Client: The site poses an awkward chemical problem. It is a mostly helical surface, largely greasy, yet with acidic and basic side chains set among the hydrophobic ones. A binder has to bury oil against oil without stranding any charge. The target is the protein GrpE from an Actinomycetota bacterium, and the binder is a 63-residue miniprotein with two helices.

The target sequence is: MPLTDPTNTDVAPEEPVVPADEAGAPGPEGVDQTNDDLARVSAERDDYLDQLQRARADFDNYRKRVERESPMLAVAGVRDLVGELLPVLDNLERALEALVATDDEGAHGIVAGVDMVRQQLGALLVGRGVQEIPAHGEAFDPTVHEAVQSVPSPDHPEGTVVAVVERGYRMSDAVIRPARVVVSQGGGTR

The starting binder is: KREKIKEEVLELLLESKHEVLKAYERLRKENEGEDSEEDRIIREIFRLLNEGFSKLIKAVEKW

The two are predicted to dock like this:
Amino acid sequence: MPLTDPTNTDVAPEEPVVPADEAGAPGPEGVDQTNDDLARVSAERDDYLDQLQRARADFDNYRKRVERESPMLAVAGVRDLVGELLPVLDNLERALEALVATDDEGAHGIVAGVDMVRQQLGALLVGRGVQEIPAHGEAFDPTVHEAVQSVPSPDHPEGTVVAVVERGYRMSDAVIRPARVVVSQGGGTR
Amino acid sequence: KREKIKEEVLELLLESKHEVLKAYERLRKENEGEDSEEDRIIREIFRLLNEGFSKLIKAVEKW
């Protein structure tokens, strides 16, 4: 075992990595081996950065392609998968609301990042034929809305959706999740 | 308060990352044995989402 330790025992009869006469042996000369290692690490890092850029472009191209093609009817298994992803959209929107409410300049980069992820997931769902159920300002429709609260609202007719607690989604004619809404009790003024 | 909102956002992001992983694993099982280009693109999108959540969680932790 060849070592640089001068106090090592004289007998090192095992098969160490004993450099031959020449070729790229490590040593105090600052040999090409150290430079080759640094070049390899740098190339791996640059390749990772290129992969991130290509993945971003591929995602954008995929989203545009899916948006151009007609929505497809959901297979039952795909609809269940979409339903599992809707809570993720809800959490991203709640996170955005909480971050914006801080009015903290340190949060602006985080807000942008959360919104970008929300948009990426939204584009994936739109590409699978998911559409948000219209709710705010609409007349309450029990086939696509679920009223979780009603409140007096002088500026809105009775039965108008005045707030959305949880967004609803559909695929074609199938409601995946109704919009959960607050409905006006009326009290409209003239 | 910043610390309460930071904890809330972290919890939402961690839960979201978990749900994305669950959806990806379900998609992978349902498509086991299939190798279409669409399946490859969808898998890459889920991988990028998971990486995005990890980066966001780190950024919020530093906030």

How does the starting binder meet this surface, and how firm is the evidence?

Consultant: Every pose and every verdict here is computed; none has been measured. In the modelled complex, binder helix 1 lays I5, V9, L12, V20, A23 and L27 along target residues from A98 and T102 back to L81. Helix 2 brings I45, F46, F53, L56 and V60 against target residues including L124, V117, V114 and I110. Binder W63, in the loop at the chain's end, sits among target L99, T102, D104, G106, A107 and I110. Charges pair up too: binder R2 with target D104, R26 with D80 and E84, and E38 with R128. This design is the first incumbent.

Client: Begin with L56F, on helix 2. Does an aromatic ring suit that spot?

Consultant: The L56F mutant is predicted to be damaging, so the incumbent stays. L56 rests on target G113, V114 and V117. With phenylalanine the model settles on no reliable pose, so the new contacts can't be read. A likely reason is bulk: the ring is larger than leucine.

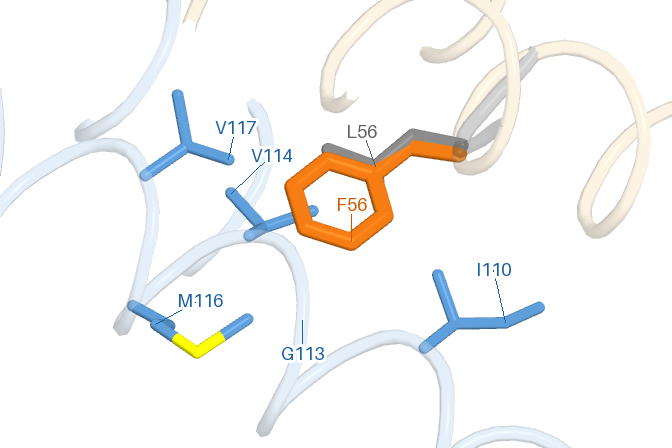
L56F on binder helix 2, with the old side chain gray, the new one orange and target residues I110, G113, V114, M116 and V117 blue, the mutant laid onto the earlier pose. In every panel, a dashed line is a polar contact in that particular model; only those that persist from model to model count as bonds in the text.

Client: Next is I42P, also on helix 2. I42 has only slight contact with the target, so does its identity matter?

Consultant: This substitution is predicted to be damaging, and it isn't kept. I42 merely grazes target Y62 and R128, so little contact is at stake. The probable trouble is within the binder, since proline fits poorly inside a helix. The mutant's pose is too uncertain to show more.

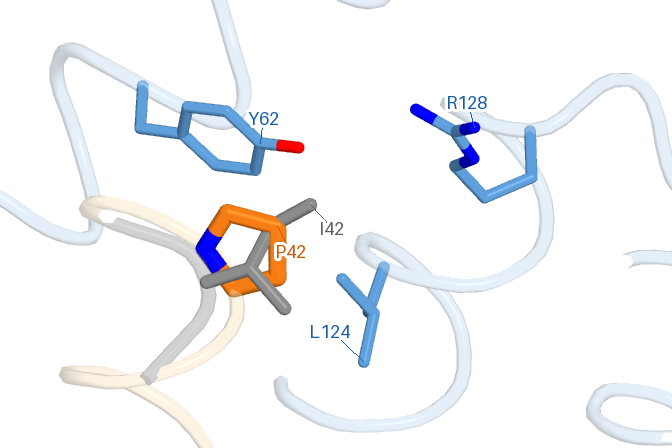
I42P on binder helix 2, laid onto the earlier pose, near target Y62, L124 and R128.

Client: What about I45S, which puts a small polar side chain on the same helix?

Consultant: Damaging is the prediction here as well, and the incumbent is unchanged. I45 lies against target F59, Y62 and L124, all of them hydrophobic or aromatic. Serine is smaller and polar, so it presumably gives up greasy contact there, although the model offers no dependable pose to confirm it.

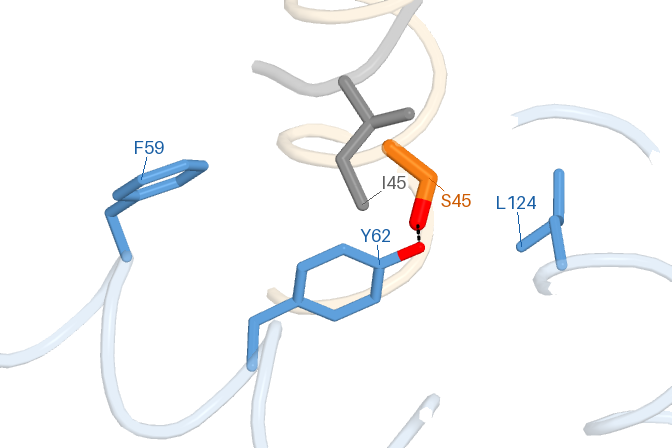
I45S on binder helix 2, near target F59, Y62 and L124.

Client: Return to position 56 with L56Q. That trades a greasy side chain for a polar one of similar length.

Consultant: It is predicted to be advantageous, and L56Q becomes the incumbent. Q56 still touches target G113 and V114 but loses V117, and the whole pose shifts somewhat. The contact list, being shorter, doesn't explain the gain.

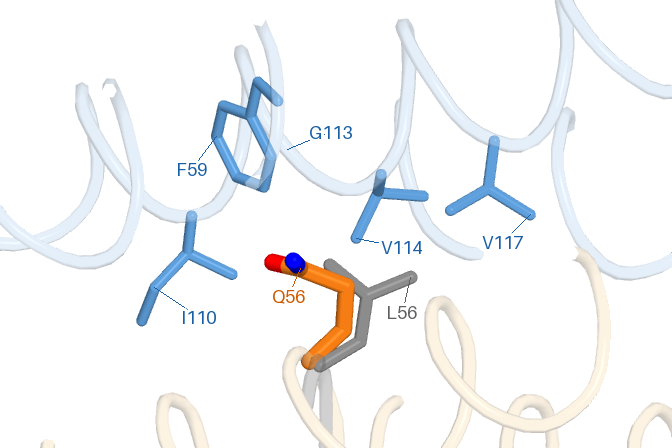
L56Q on binder helix 2, with the old binder laid onto the new pose, near target F59, I110, G113, V114 and V117.

Client: Now a double mutant, E8Y + W63N. One substitution is on helix 1, and the other replaces the tryptophan in the final loop.

Consultant: The pair is predicted to be strongly damaging, and neither change is carried forward. E8 only brushes target A98. W63 does far more, covering L99, T102, D104, G106, A107 and I110 and making a hydrogen bond to D104. Asparagine has no aromatic surface to replace that coverage, which may be much of the problem. Still, the two substitutions aren't separated, and the mutant has no trustworthy pose.

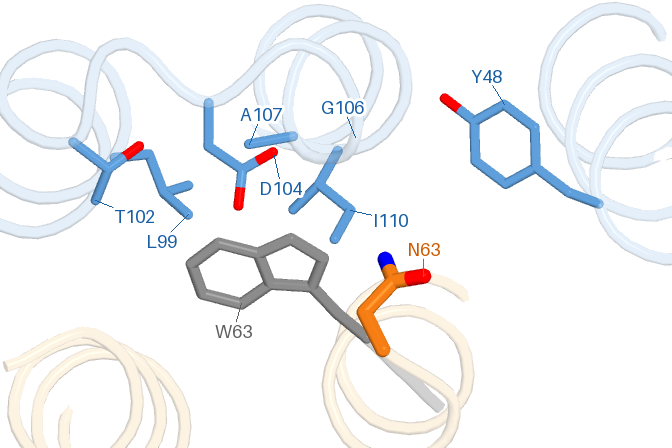
W63N in the binder's final loop, laid onto the earlier pose, near target Y48, L99, T102, D104, G106, A107 and I110.

Client: With glutamine now at 56, try Q56T, which is shorter but still polar.

Consultant: It is predicted to be tolerated: about level with the incumbent, which stays as it is. T56 keeps its contact with target V114 but no longer reaches G113, as its shorter side chain would suggest. The pose moves, and contacts from binder R26 to E84 and from W63 to T102 thin out elsewhere. None of this shifts the verdict noticeably.

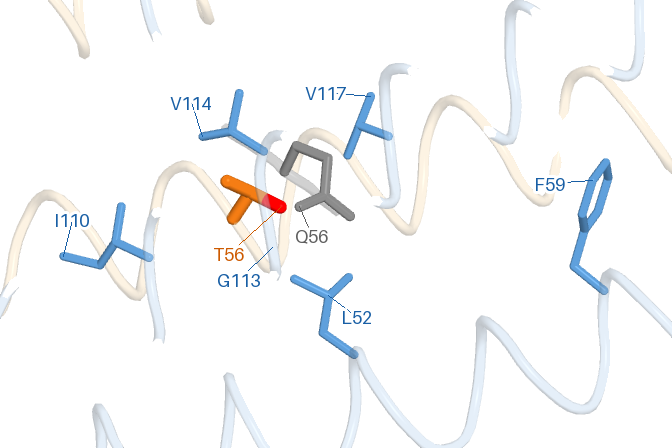
Q56T on binder helix 2, near target L52, F59, I110, G113, V114 and V117.

Client: Then D35R, in the loop between the helices. It reverses a charge.

Consultant: Little changes, and the mutant is predicted to be tolerated without displacing the incumbent. Neither D35 nor R35 has a lasting contact with the target, so a neutral result is reasonable. The model does show binder S16 newly resting on target V88, but that is far along the chain from the substitution and brings no clear benefit.

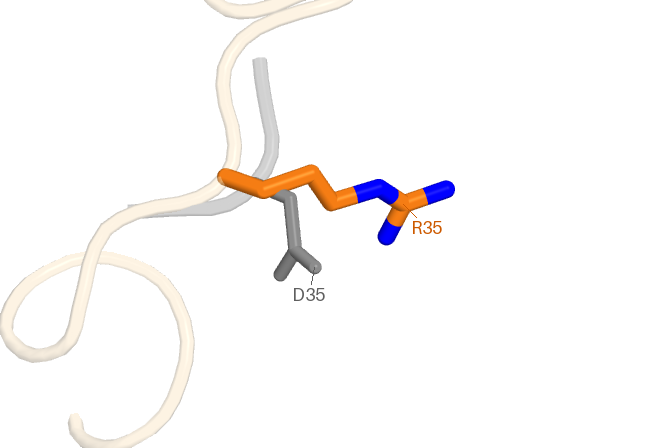
D35R in the binder's inter-helix loop, with the old binder laid onto the new pose and no target residue close enough to draw.

Client: F53Y looks gentle, since it adds a single hydroxyl to a ring on helix 2. How does it fare?

Consultant: Far from gently: it is predicted to be strongly damaging, and F53 remains. F53 sits against target V88, L92 and V117, three purely hydrophobic side chains. A polar hydroxyl is probably unwelcome in such company. The model finds no settled pose for the tyrosine mutant, so its contacts remain unknown.

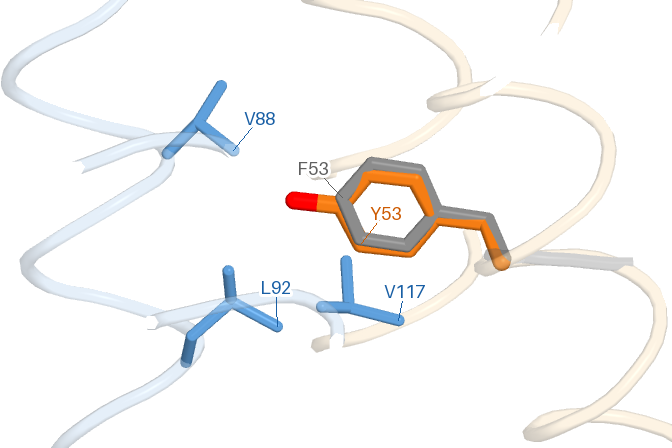
F53Y on binder helix 2, laid onto the earlier pose, near target V88, L92 and V117.

Client: Consider V9I + S16W on helix 1: one small enlargement and one very large one.

Consultant: Together they are predicted to be strongly damaging, and the incumbent holds. V9 contacts target A95 and L99, while S16 makes a hydrogen bond to N91. Tryptophan is much bulkier than serine and may not fit, but no mutant tests either substitution alone. The pose is again unreliable, so the blame can't be assigned.

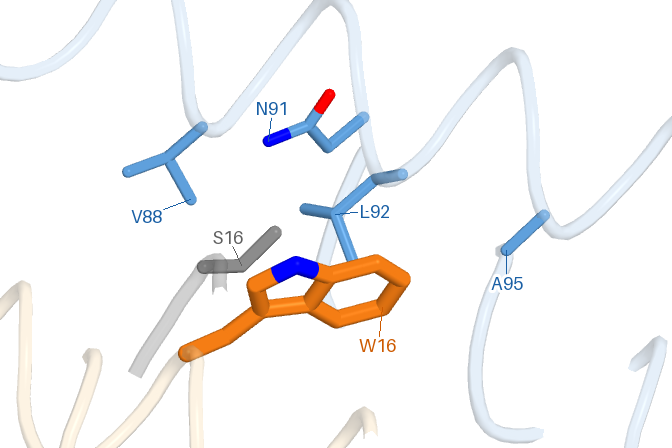
S16W on binder helix 1, near target V88, N91, L92 and A95.

Client: And E19R, a charge reversal on helix 1?

Consultant: This one is predicted to be advantageous, so the incumbent now carries L56Q and E19R. E19 hardly meets target V88, whereas R19 lies against both P87 and V88. The longer side chain plausibly covers more of the surface. No salt bridge appears in the model, so the gain shouldn't be credited to one.

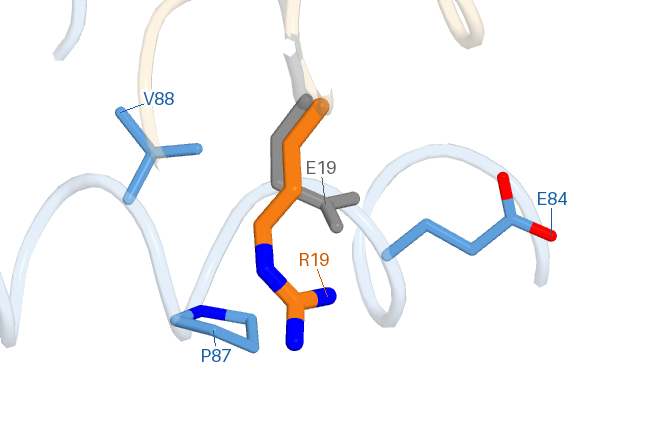
E19R on binder helix 1, with the old binder laid onto the new pose, near target E84, P87 and V88.

Client: Next, V60I + K62R near the end of the binder. Both are conservative.

Consultant: Conservative in effect too: the pair is predicted to be tolerated, and the incumbent doesn't change. V60 touches target I110, and the larger I60 adds L99. Position 62 has no steady contact with the target before or after. The extra greasy contact evidently doesn't amount to a clear improvement.

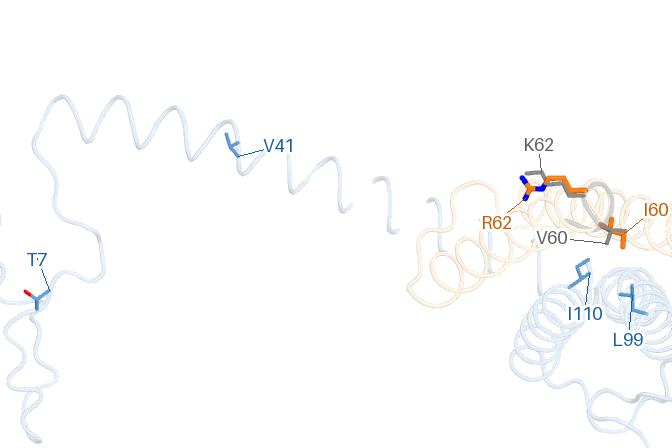
V60I + K62R on binder helix 2, near target T7, V41, L99 and I110.

Client: Since arginine is now at 19, what does R19P do?

Consultant: It is predicted to be strongly damaging, so R19 stays. P19 keeps target V88 but loses P87. That small loss seems too little to account for so large a drop. Proline's poor fit within a helix is the likelier cause.

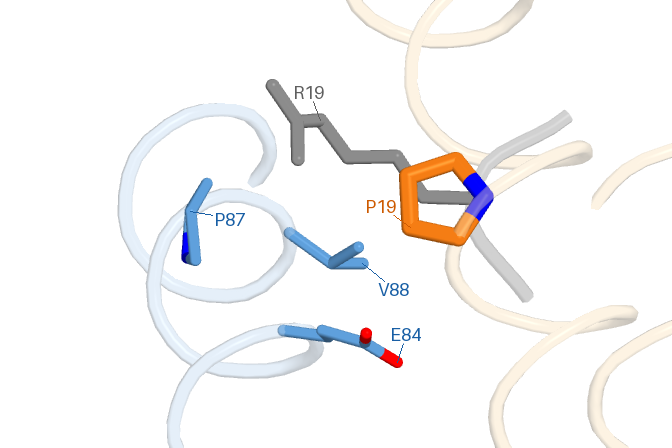
R19P on binder helix 1, near target E84, P87 and V88.

Client: I41W + I45S brings serine back at 45, this time with a tryptophan on the same helix. Does the company change anything?

Consultant: The double mutant is predicted to be advantageous, and both substitutions join L56Q and E19R in the incumbent. I41 rests on target Y62, while W41 contacts L124 and G127. Meanwhile I45, which touches F59 and L124, gives way to an S45 that only skims L124. Perhaps the broad tryptophan makes up for the greasy surface lost at 45. But W41 is never tried alone, and the earlier I45S mutant lacks L56Q and E19R, so the comparison isn't clean.

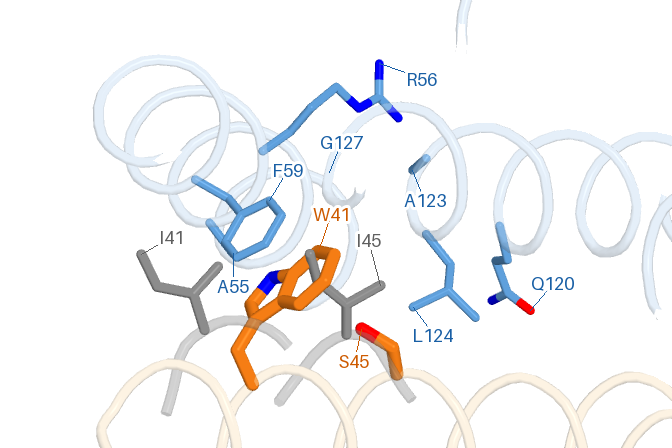
I41W + I45S on binder helix 2, near target A55, R56, F59, Q120, A123, L124 and G127.

Client: Now L49M + F53W, both hydrophobic swaps on helix 2.

Consultant: Strongly damaging is the prediction, and the incumbent is kept. Oddly, the listed contacts survive: position 49 still meets target Q120 and L121, and position 53 still meets V88, L92 and V117. Binder R26 even gains L81. The contacts therefore don't explain the result, and the pair leaves open which substitution is responsible.

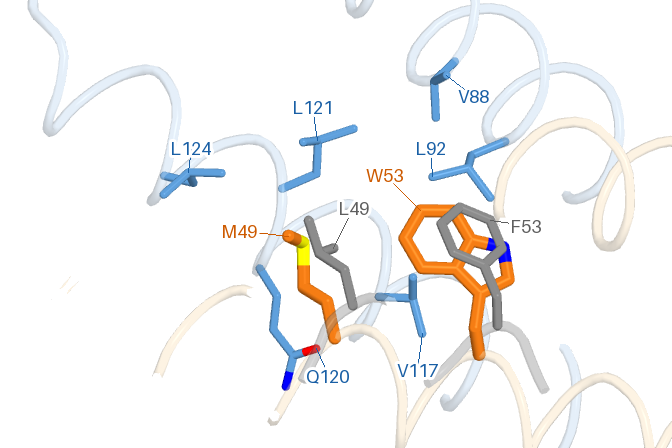
L49M + F53W on binder helix 2, near target V88, L92, V117, Q120, L121 and L124.

Client: A23R puts a long, positive side chain on helix 1, with target E84 nearby. Is that a good trade?

Consultant: It is predicted to be damaging, despite a new salt bridge to E84, and A23 stays. Alanine touches target L81 and L85; R23 keeps L81 but loses L85, and binder L27 loses its own contact with L81. The bulkier arginine probably disturbs the greasy packing by more than the new charge pair repays.

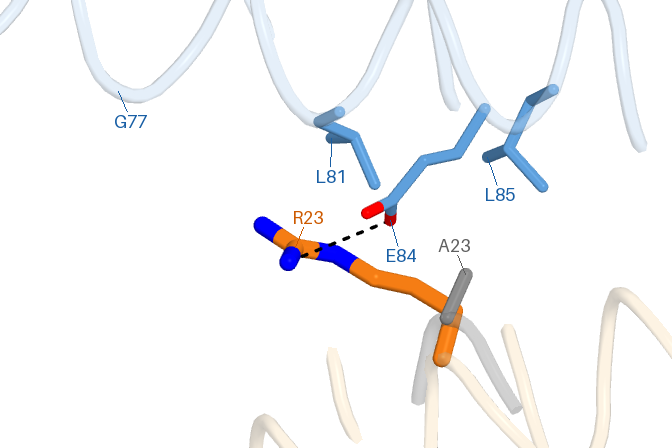
A23R on binder helix 1, near target G77, L81, E84 and L85.

Client: And E15D + V20A, which shortens two side chains on helix 1?

Consultant: The mutant is predicted to be damaging, and the incumbent stands. D15 gains a hydrogen bond to target N91, but A20 only grazes L85 and V88, where V20 packs properly against V88. Contacts from binder S16 to V88 and from L49 to Q120 also disappear. Lost hydrophobic bulk at 20 is a reasonable suspect, though the two changes aren't tested apart.

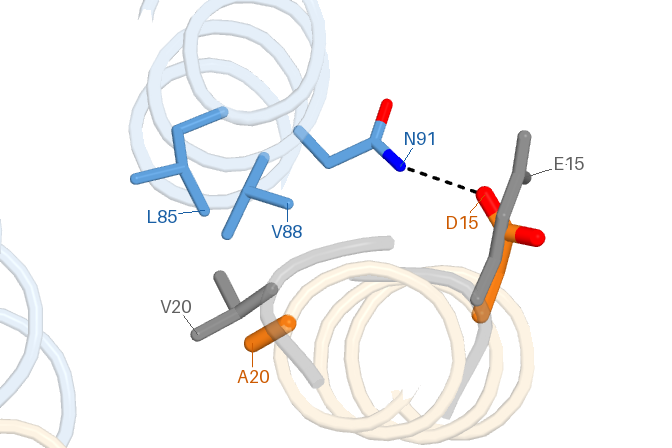
E15D + V20A on binder helix 1, near target L85, V88 and N91.

Client: Where does that leave the design?

Consultant: The overall best carries E19R, I41W, I45S and L56Q, and is predicted to be far better than the starting binder. Whether it really binds is unknown.

The final sequence is: KREKIKEEVLELLLESKHRVLKAYERLRKENEGEDSEEDRWIRESFRLLNEGFSKQIKAVEKW

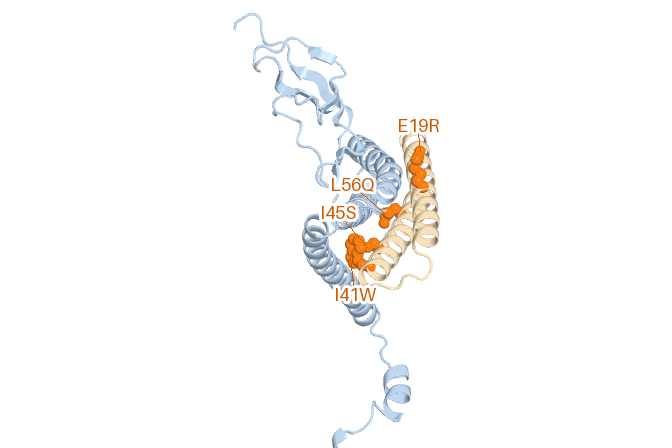
The whole final complex, with the target pale blue, the binder pale orange, and the side chains that differ from the start, at 19, 41, 45 and 56, as orange spheres.

Client: What, then, does this target want from a binder?

Consultant: The predictions favor a greasy core with well-placed charges around it. On helix 2, F53 is the clearest requirement: tyrosine fails there alone, and tryptophan fails in a pair, so phenylalanine is the safe choice against target V88, L92 and V117. Position 56, facing G113 and V114, favors glutamine or threonine over leucine, and phenylalanine does worse still. At 41, a broad aromatic against L124 and G127 looks useful, but only as tested with S45; serine at 45 without it is unfavorable in the starting design.

Helix 1 favors small A23 beside L81 and L85, and probably a full-sized V20 against V88. Position 19 favors a long arginine lying on P87 and V88. In the final loop, W63 covers a wide patch around L99, D104, A107 and I110, and is probably worth keeping, though its loss is tested only alongside E8Y. The modelled salt bridges from R2 to D104, R26 to E84 and E38 to R128 are sensible to retain, but no mutant tests them directly.

What to avoid is proline within either helix, as I42P and R19P suggest, and a polar group added to the ring at 53. Nor should a new charge pair be bought at the expense of greasy packing, as A23R shows. The inter-helix loop at 35 and the positions at 60 and 62 appear more forgiving, at least for the substitutions tried.